# Shaping a minibinder against a DUF892 family protein

Target, a DUF892 family protein: MKTANEIFFYELAAMQDLEHQARSILGLLIGTRIQDSTLKRIIEDMAHASERHSDRIDACLRHLGTAPLQTRSAPIRGVQDDFQVFLRTPHNDAVRDLYALNAAQRITKLAIAGYEHLTDWATTIAAVTCTQCLLKNLIEKTETSQQLRKLNQTLSEQLLATTT

Starting minibinder, 92 residues: DDDLDDVFDLSIRTSSPELAREIVDAYEFAQRLLKKIRRDRRNDGDDETTDAKEGIVKRYFRRQVRTLIRRHRRSQRRGGDGDDDDDDDRRR

Here is the predicted structure of the unmutated complex.
Amino acid sequence: MKTANEIFFYELAAMQDLEHQARSILGLLIGTRIQDSTLKRIIEDMAHASERHSDRIDACLRHLGTAPLQTRSAPIRGVQDDFQVFLRTPHNDAVRDLYALNAAQRITKLAIAGYEHLTDWATTIAAVTCTQCLLKNLIEKTETSQQLRKLNQTLSEQLLATTT
Amino acid sequence: DDDLDDVFDLSIRTSSPELAREIVDAYEFAQRLLKKIRRDRRNDGDDETTDAKEGIVKRYFRRQVRTLIRRHRRSQRRGGDGDDDDDDDRRR
């Protein structure tokens, strides 16, 4: 890579790969039969948001007129691996919901870090349309993170109330 | 204590017409996002989430203004040793 634009193209493609892997992992979480209805709704909304956010990345890539090399996000793969290790251990429904919530929050935090980085790059190179698209994605991920944090408090308190 | 309007007003007063236009565009986008965030707050009632989202918008608006000013300054220096009266001010 030689230019700021080439770095930005690579990082956009890496972020799109992150969104594709996130959607796959969110499908895994949904398939574990989440019991809390609020958690299920948030994770379903996250999967839809990942598609919408990938569409905004596509718009940025088309505007720039390039097809950068494919990259794969290694950290998000670890979220999937950790959750699958957990599934092999004995657990009840309440504990499974909390681990699914944790996995969803880890996905969201990785996305926030990625969008902060990308928005900083887009702003630095004055890619105005891309900055606007990426900022919308960042704001939506931030909202999801806050929803998951609040739900974690609720579900953790419920678990403690059932422990005697 | 910098709200969005104070940064905008100060920046416009010190900017060329071309730079001012770019700052106006960034300001209008930031204002549209803030209006939507505040509308959504009324529906969901979560002040902490609203504060976080507004903080992001304000932070990136300041960064955009900074970048526009720096690029404008570089564009003005492109004309050489400072004896060149031709304005080579090209917006990026």

The site is a mostly helical stretch of the target from E116 to K150, with A126 and A127 in a loop. Hydrophobic L135, L138 and I139 lie between the charged D120 and E143. The binder faces this surface mainly with helix 3, supported by helix 2. All structures and binding outcomes here are computational estimates, and none has been measured.

## 1. Candidate L33V

The L33V variant is predicted to bind about as tightly as the starting design, which remains the current lead. In helix 2, L33 rests against target L135, whereas the shorter valine only grazes target I139. The leucine contact appears dispensable.

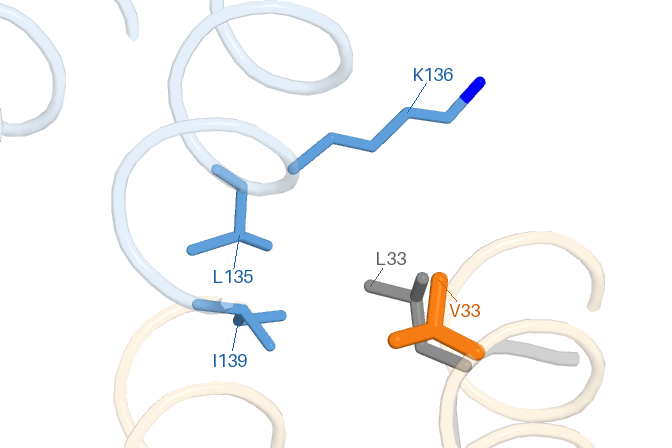
L33V beside target L135, K136 and I139, with the old side chain gray, the new one orange and target residues blue. Dashes in these pictures mark polar contacts in a single prediction; the text counts only contacts that most of the models share.

## 2. Candidate T49S, Y60R, R71M

Judged against the current lead, T49S, Y60R and R71M confer greatly diminished predicted binding. No reliable pose emerges. Of these helix 3 residues, T49 normally meets target E143 and Q146, and R71 meets target A126. Y60 lies against target T119, D120 and L135, hydrogen bonding to D120 and the E116 backbone. Losing this well-connected ring is a plausible cause, but is not tested alone.

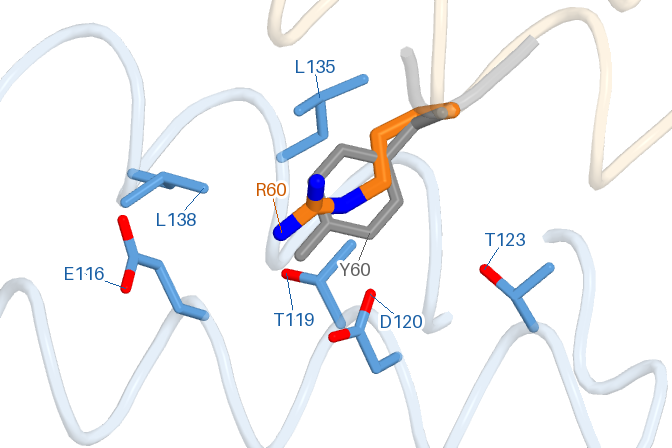
Y60R with target E116, T119, D120 and L135.

## 3. Candidate I56L, Q64M, R90P

With I56L, Q64M and R90P, computed affinity improves, and this candidate becomes the current lead. In helix 3, L56 keeps isoleucine's contact with target L138 but not T142. Q64 only brushes target T123 and T131, while methionine settles against both and V128, plausibly because its flexible, nonpolar chain suits their methyl groups. Binder T67 gains a hydrogen bond to the target T123 backbone. Loop position 90 makes no lasting contact either way. Credit cannot be divided among the replacements.

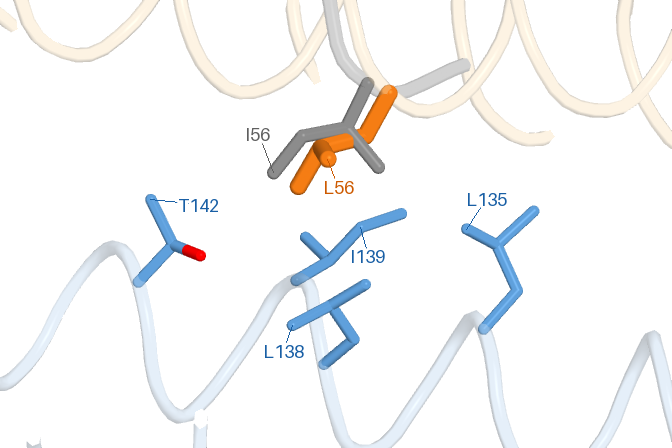
I56L with target L135, L138, I139 and T142.

## 4. Candidate T67A

For predicted binding, T67A is beneficial and is carried forward. This helix 3 position gives up its hydrogen bond to target T123 but stays against target A126. Binder M64 now reaches A126 too, and R71 hydrogen bonds to its backbone. The small, helix-favoring alanine may let the helix sit closer to the target loop.

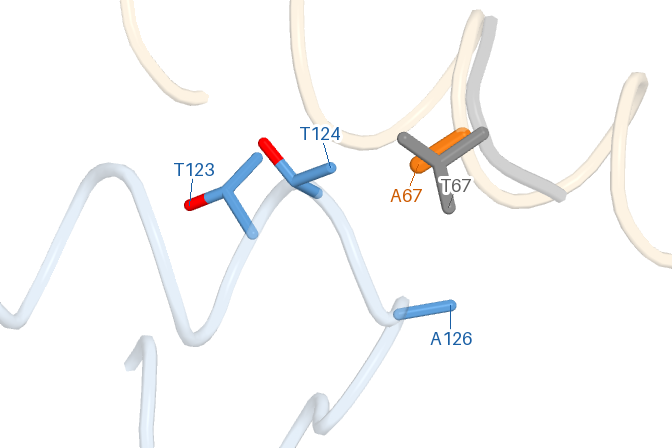
T67A with target T123, T124 and A126.

## 5. Candidate F29L, R71I

Given F29L and R71I, the variant is expected to fall short of the current lead. In helix 2, F29 spans target Q132 and K136, while leucine reaches only Q132. I71 cannot hydrogen bond through its side chain and merely skims target T124 to A126. Binder A67 also loses A126, and new contacts from binder L33 and L68 apparently do not compensate.

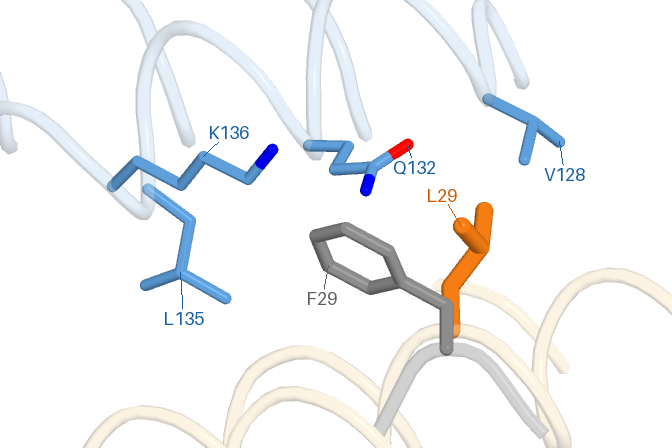
F29L with target Q132, L135 and K136.

## 6. Candidate L56D, R71Y

The L56D, R71Y variant is predicted to bind far less tightly than the current lead. There, L56 contacts target L138, I139 and T142. Aspartate keeps L138 and hydrogen bonds to T142, but puts a negative charge near target E116, a likely penalty. Y71 touches target A126 without arginine's hydrogen bond, and binder Y60 loses target T119 and D120.

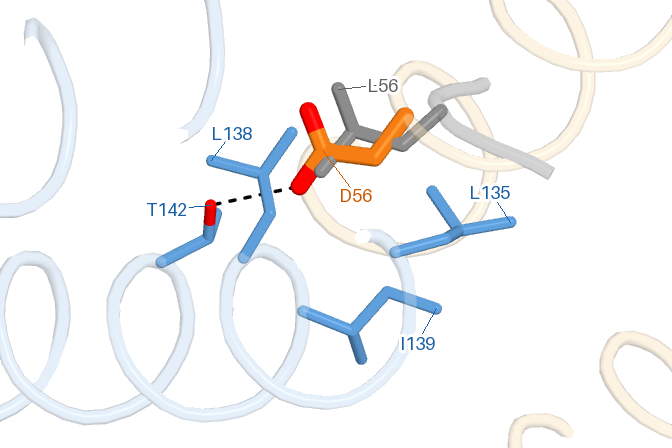
L56D with target L138, I139 and T142.

## 7. Candidate L68F

Relative to the current lead, L68F diminishes modelled binding. In helix 3, leucine lightly touches target A126 and V128, while phenylalanine presses against V128. The contacts do not explain the decline.

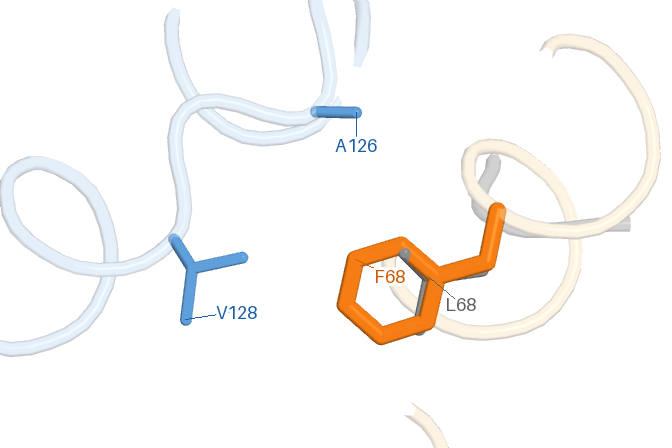
L68F with target A126 and V128.

## 8. Candidate V57I

With V57I, computed affinity declines from the current lead. This helix 3 valine only grazes target L135 and I139, and isoleucine makes firmer contact with I139. However, binder Y60 trades target T119 and D120, including the hydrogen bond, for T131. One extra carbon seems enough to disturb a valuable neighbor.

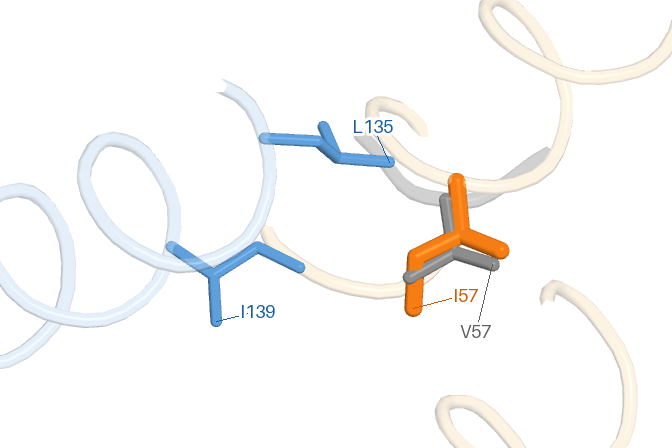
V57I with target L135 and I139.

## 9. Candidate L33I, A67Y

For predicted binding, L33I with A67Y is very harmful. I33 leaves target L135 and only brushes K136 and I139. Y67 still meets target A126, but binder Y60 again loses target T119 and D120. Since valine is tolerated at 33, the bulky ring at 67 is the likelier cause.

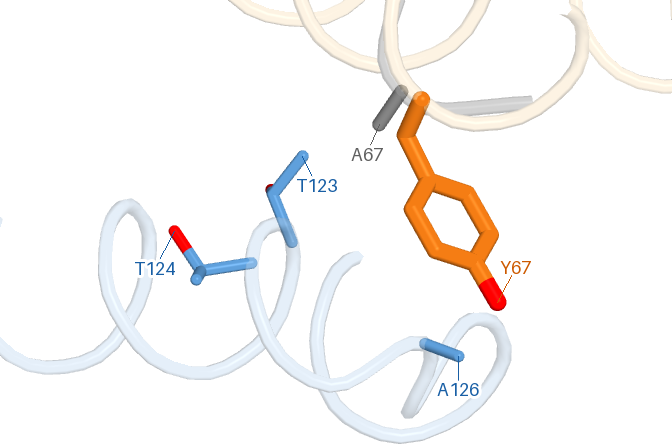
A67Y with target T123, T124 and A126.

## 10. Candidate L33S

Given L33S, the variant is expected to roughly equal the current lead in binding, and the lead stands. Serine gives up target L135 and finds no lasting partner, further suggesting that position 33 contributes little.

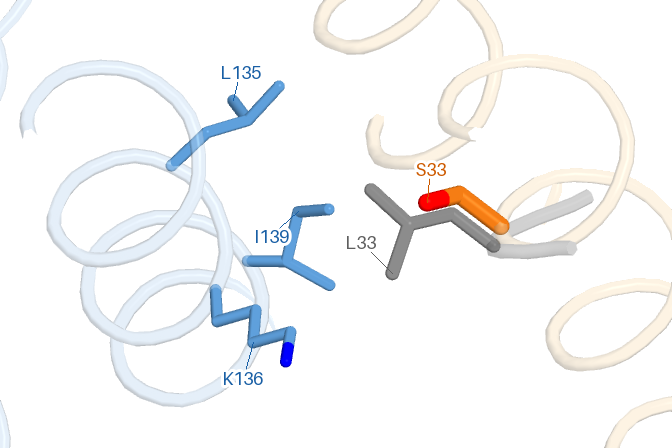
L33S with target L135, K136 and I139.

## 11. Candidate F29Y, K53I, Y60P

The F29Y, K53I, Y60P variant is predicted to bind far more weakly than the current lead. It cannot be placed reliably on the target. F29Y adds a hydroxyl to the ring facing target Q132 and K136. K53I removes the helix 3 lysine that lies along target I139 and forms a salt bridge with E143. Y60P removes the tyrosine's hydrogen bond to target D120, and proline probably disrupts the helix.

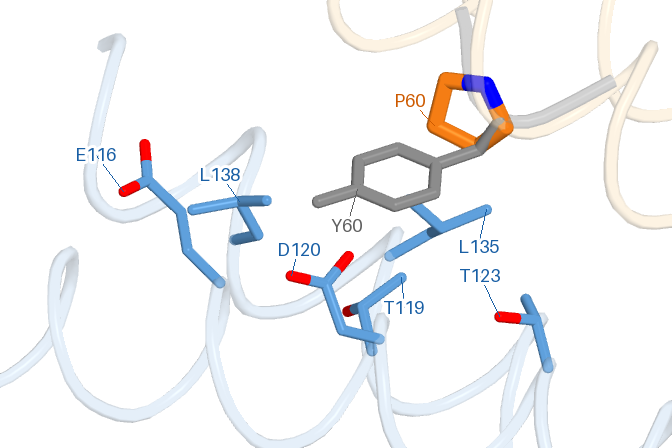
Y60P with target T119, D120 and L135.

## 12. Candidate D46G, L56F, R70Q

Judged against the current lead, D46G, L56F and R70Q reduce predicted binding. Glycine removes a loop salt bridge to target K150, and Q70 in helix 3 loses a faint contact with target T124. F56 meets target E116 and L138 but leaves I139 and T142. The pose shifts, perhaps to accommodate the ring, bringing binder D40 near the like-charged target E143 and costing binder Y60 its hydrogen bond to target D120.

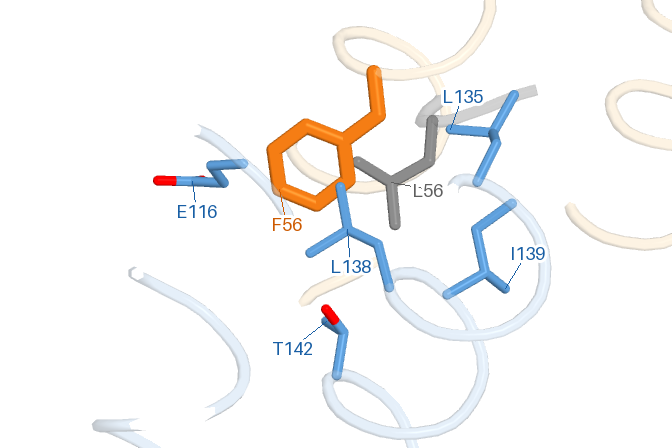
L56F with target E116, L138, I139 and T142.

## 13. Candidate R63Y

With R63Y, computed affinity shows no real departure from the current lead, which is retained. In helix 3, a salt bridge to target D120 gives way to ring contact with target T123. Either the bridge adds little or the new contact offsets its loss.

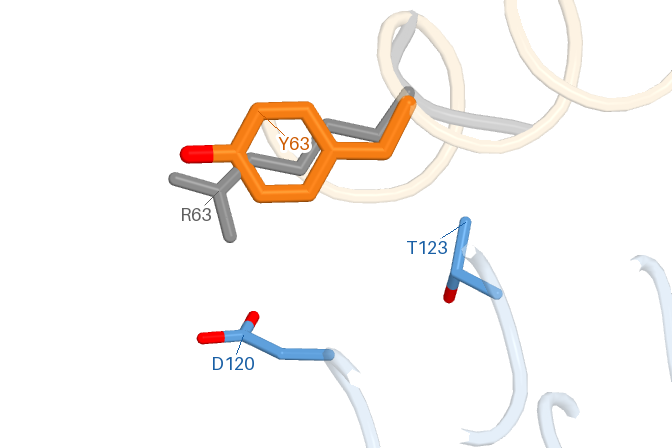
R63Y with target D120 and T123.

## 14. Candidate A26S, A52L

For predicted binding, A26S with A52L is beneficial, and this candidate becomes the current lead. In helix 2, A26 has no lasting contact, and serine just reaches target V128. In helix 3, A52 only grazes target T142, while leucine lies against both T142 and Q146. Covering the carbon atoms of these polar residues is the likelier source of the gain, although neither replacement is tested alone.

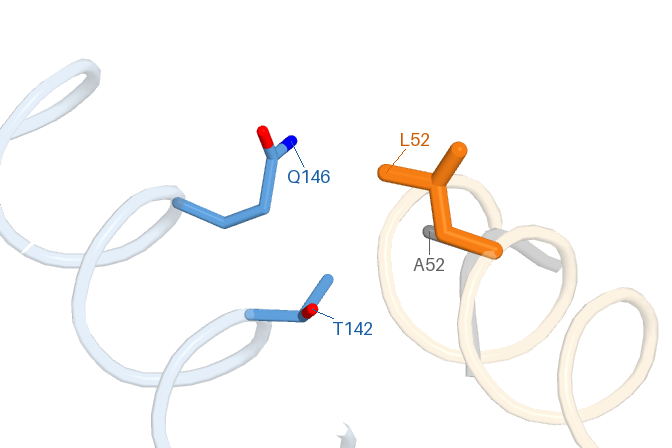
A52L with target T142 and Q146.

## 15. Candidate E48D, K53F, Y60L

Given E48D, K53F and Y60L, the variant is expected to fall far short of the current lead in binding. In helix 3, the shorter D48 loses light contacts with target Q146 and R149. F53 touches target I139, T142 and E143 but cannot form the salt bridge. L60 keeps target T119 and L135 but has no hydroxyl for D120. Binder T49 and L52 also lose contacts. Nonpolar contact seems a poor substitute for these polar pairings.

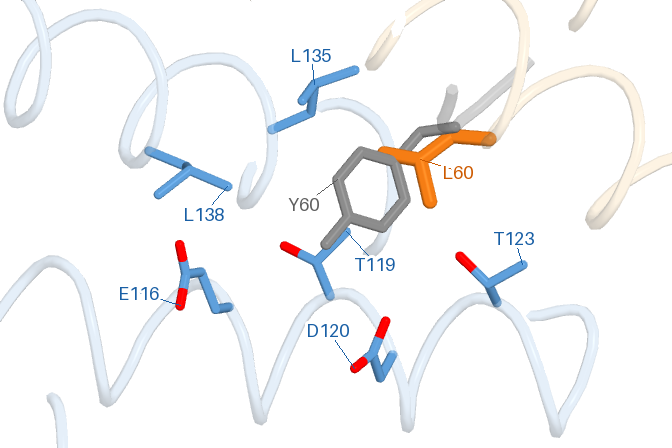
Y60L with target T119, D120 and L135.

## 16. Candidate D2P, L33E, R91F

The D2P, L33E, R91F variant is predicted to bind about as tightly as the current lead, which stays in place. Position 2, in helix 1, remains free of lasting contacts, and E33 exchanges target L135 for K136. In the tail, F91 finds target F8, F9, L64, I125 and A127, where arginine has no steady partner. Binder D25 also gains a hydrogen bond to target Q132. The contacts do not explain why these additions bring no net gain.

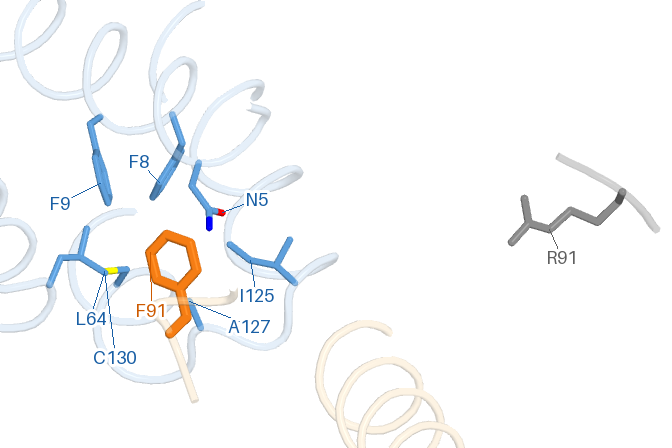
R91F with target F8, F9, L64, I125 and A127, with the old binder overlaid on the new pose.

## What the target wants from a binder

The best design is candidate 14, carrying A26S, A52L, I56L, Q64M, T67A and R90P. It has a confidently modelled interface and far better predicted binding than the start.

Final sequence: DDDLDDVFDLSIRTSSPELAREIVDSYEFAQRLLKKIRRDRRNDGDDETTDLKEGLVKRYFRRMVRALIRRHRRSQRRGGDGDDDDDDDPRR

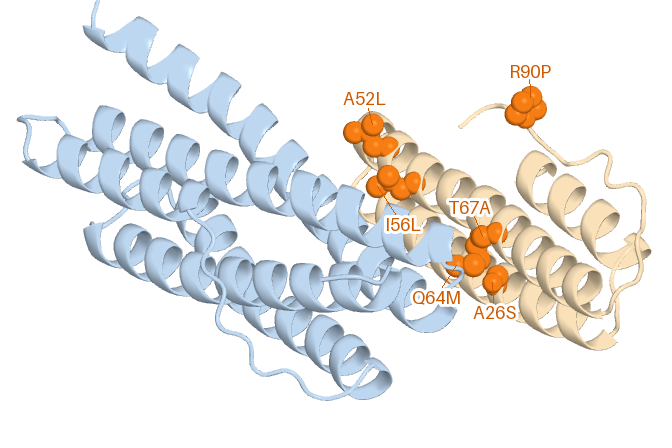
The final complex, with the target pale blue, the binder pale orange and side chains that differ from the start as orange spheres.

The predictions favor a binder whose helix 3 carries the interface with moderately sized nonpolar side chains: L52 against target T142 and Q146, L56 against target L138 and I139, and M64 against target T123, A126, V128 and T131. Small alanine suits position 67, beside the target loop.

They also favor keeping Y60 hydrogen bonded to target D120 and K53 paired with target E143, along with F29, D46 and R71, although these are only ever replaced in combination. Position 33 tolerates varied side chains, and 63 accepts arginine or tyrosine.

The changes to avoid are extra bulk at 57 or 68, probably a charge at 56 or a ring at 56 or 67, and anything that draws Y60 away from target T119 and D120.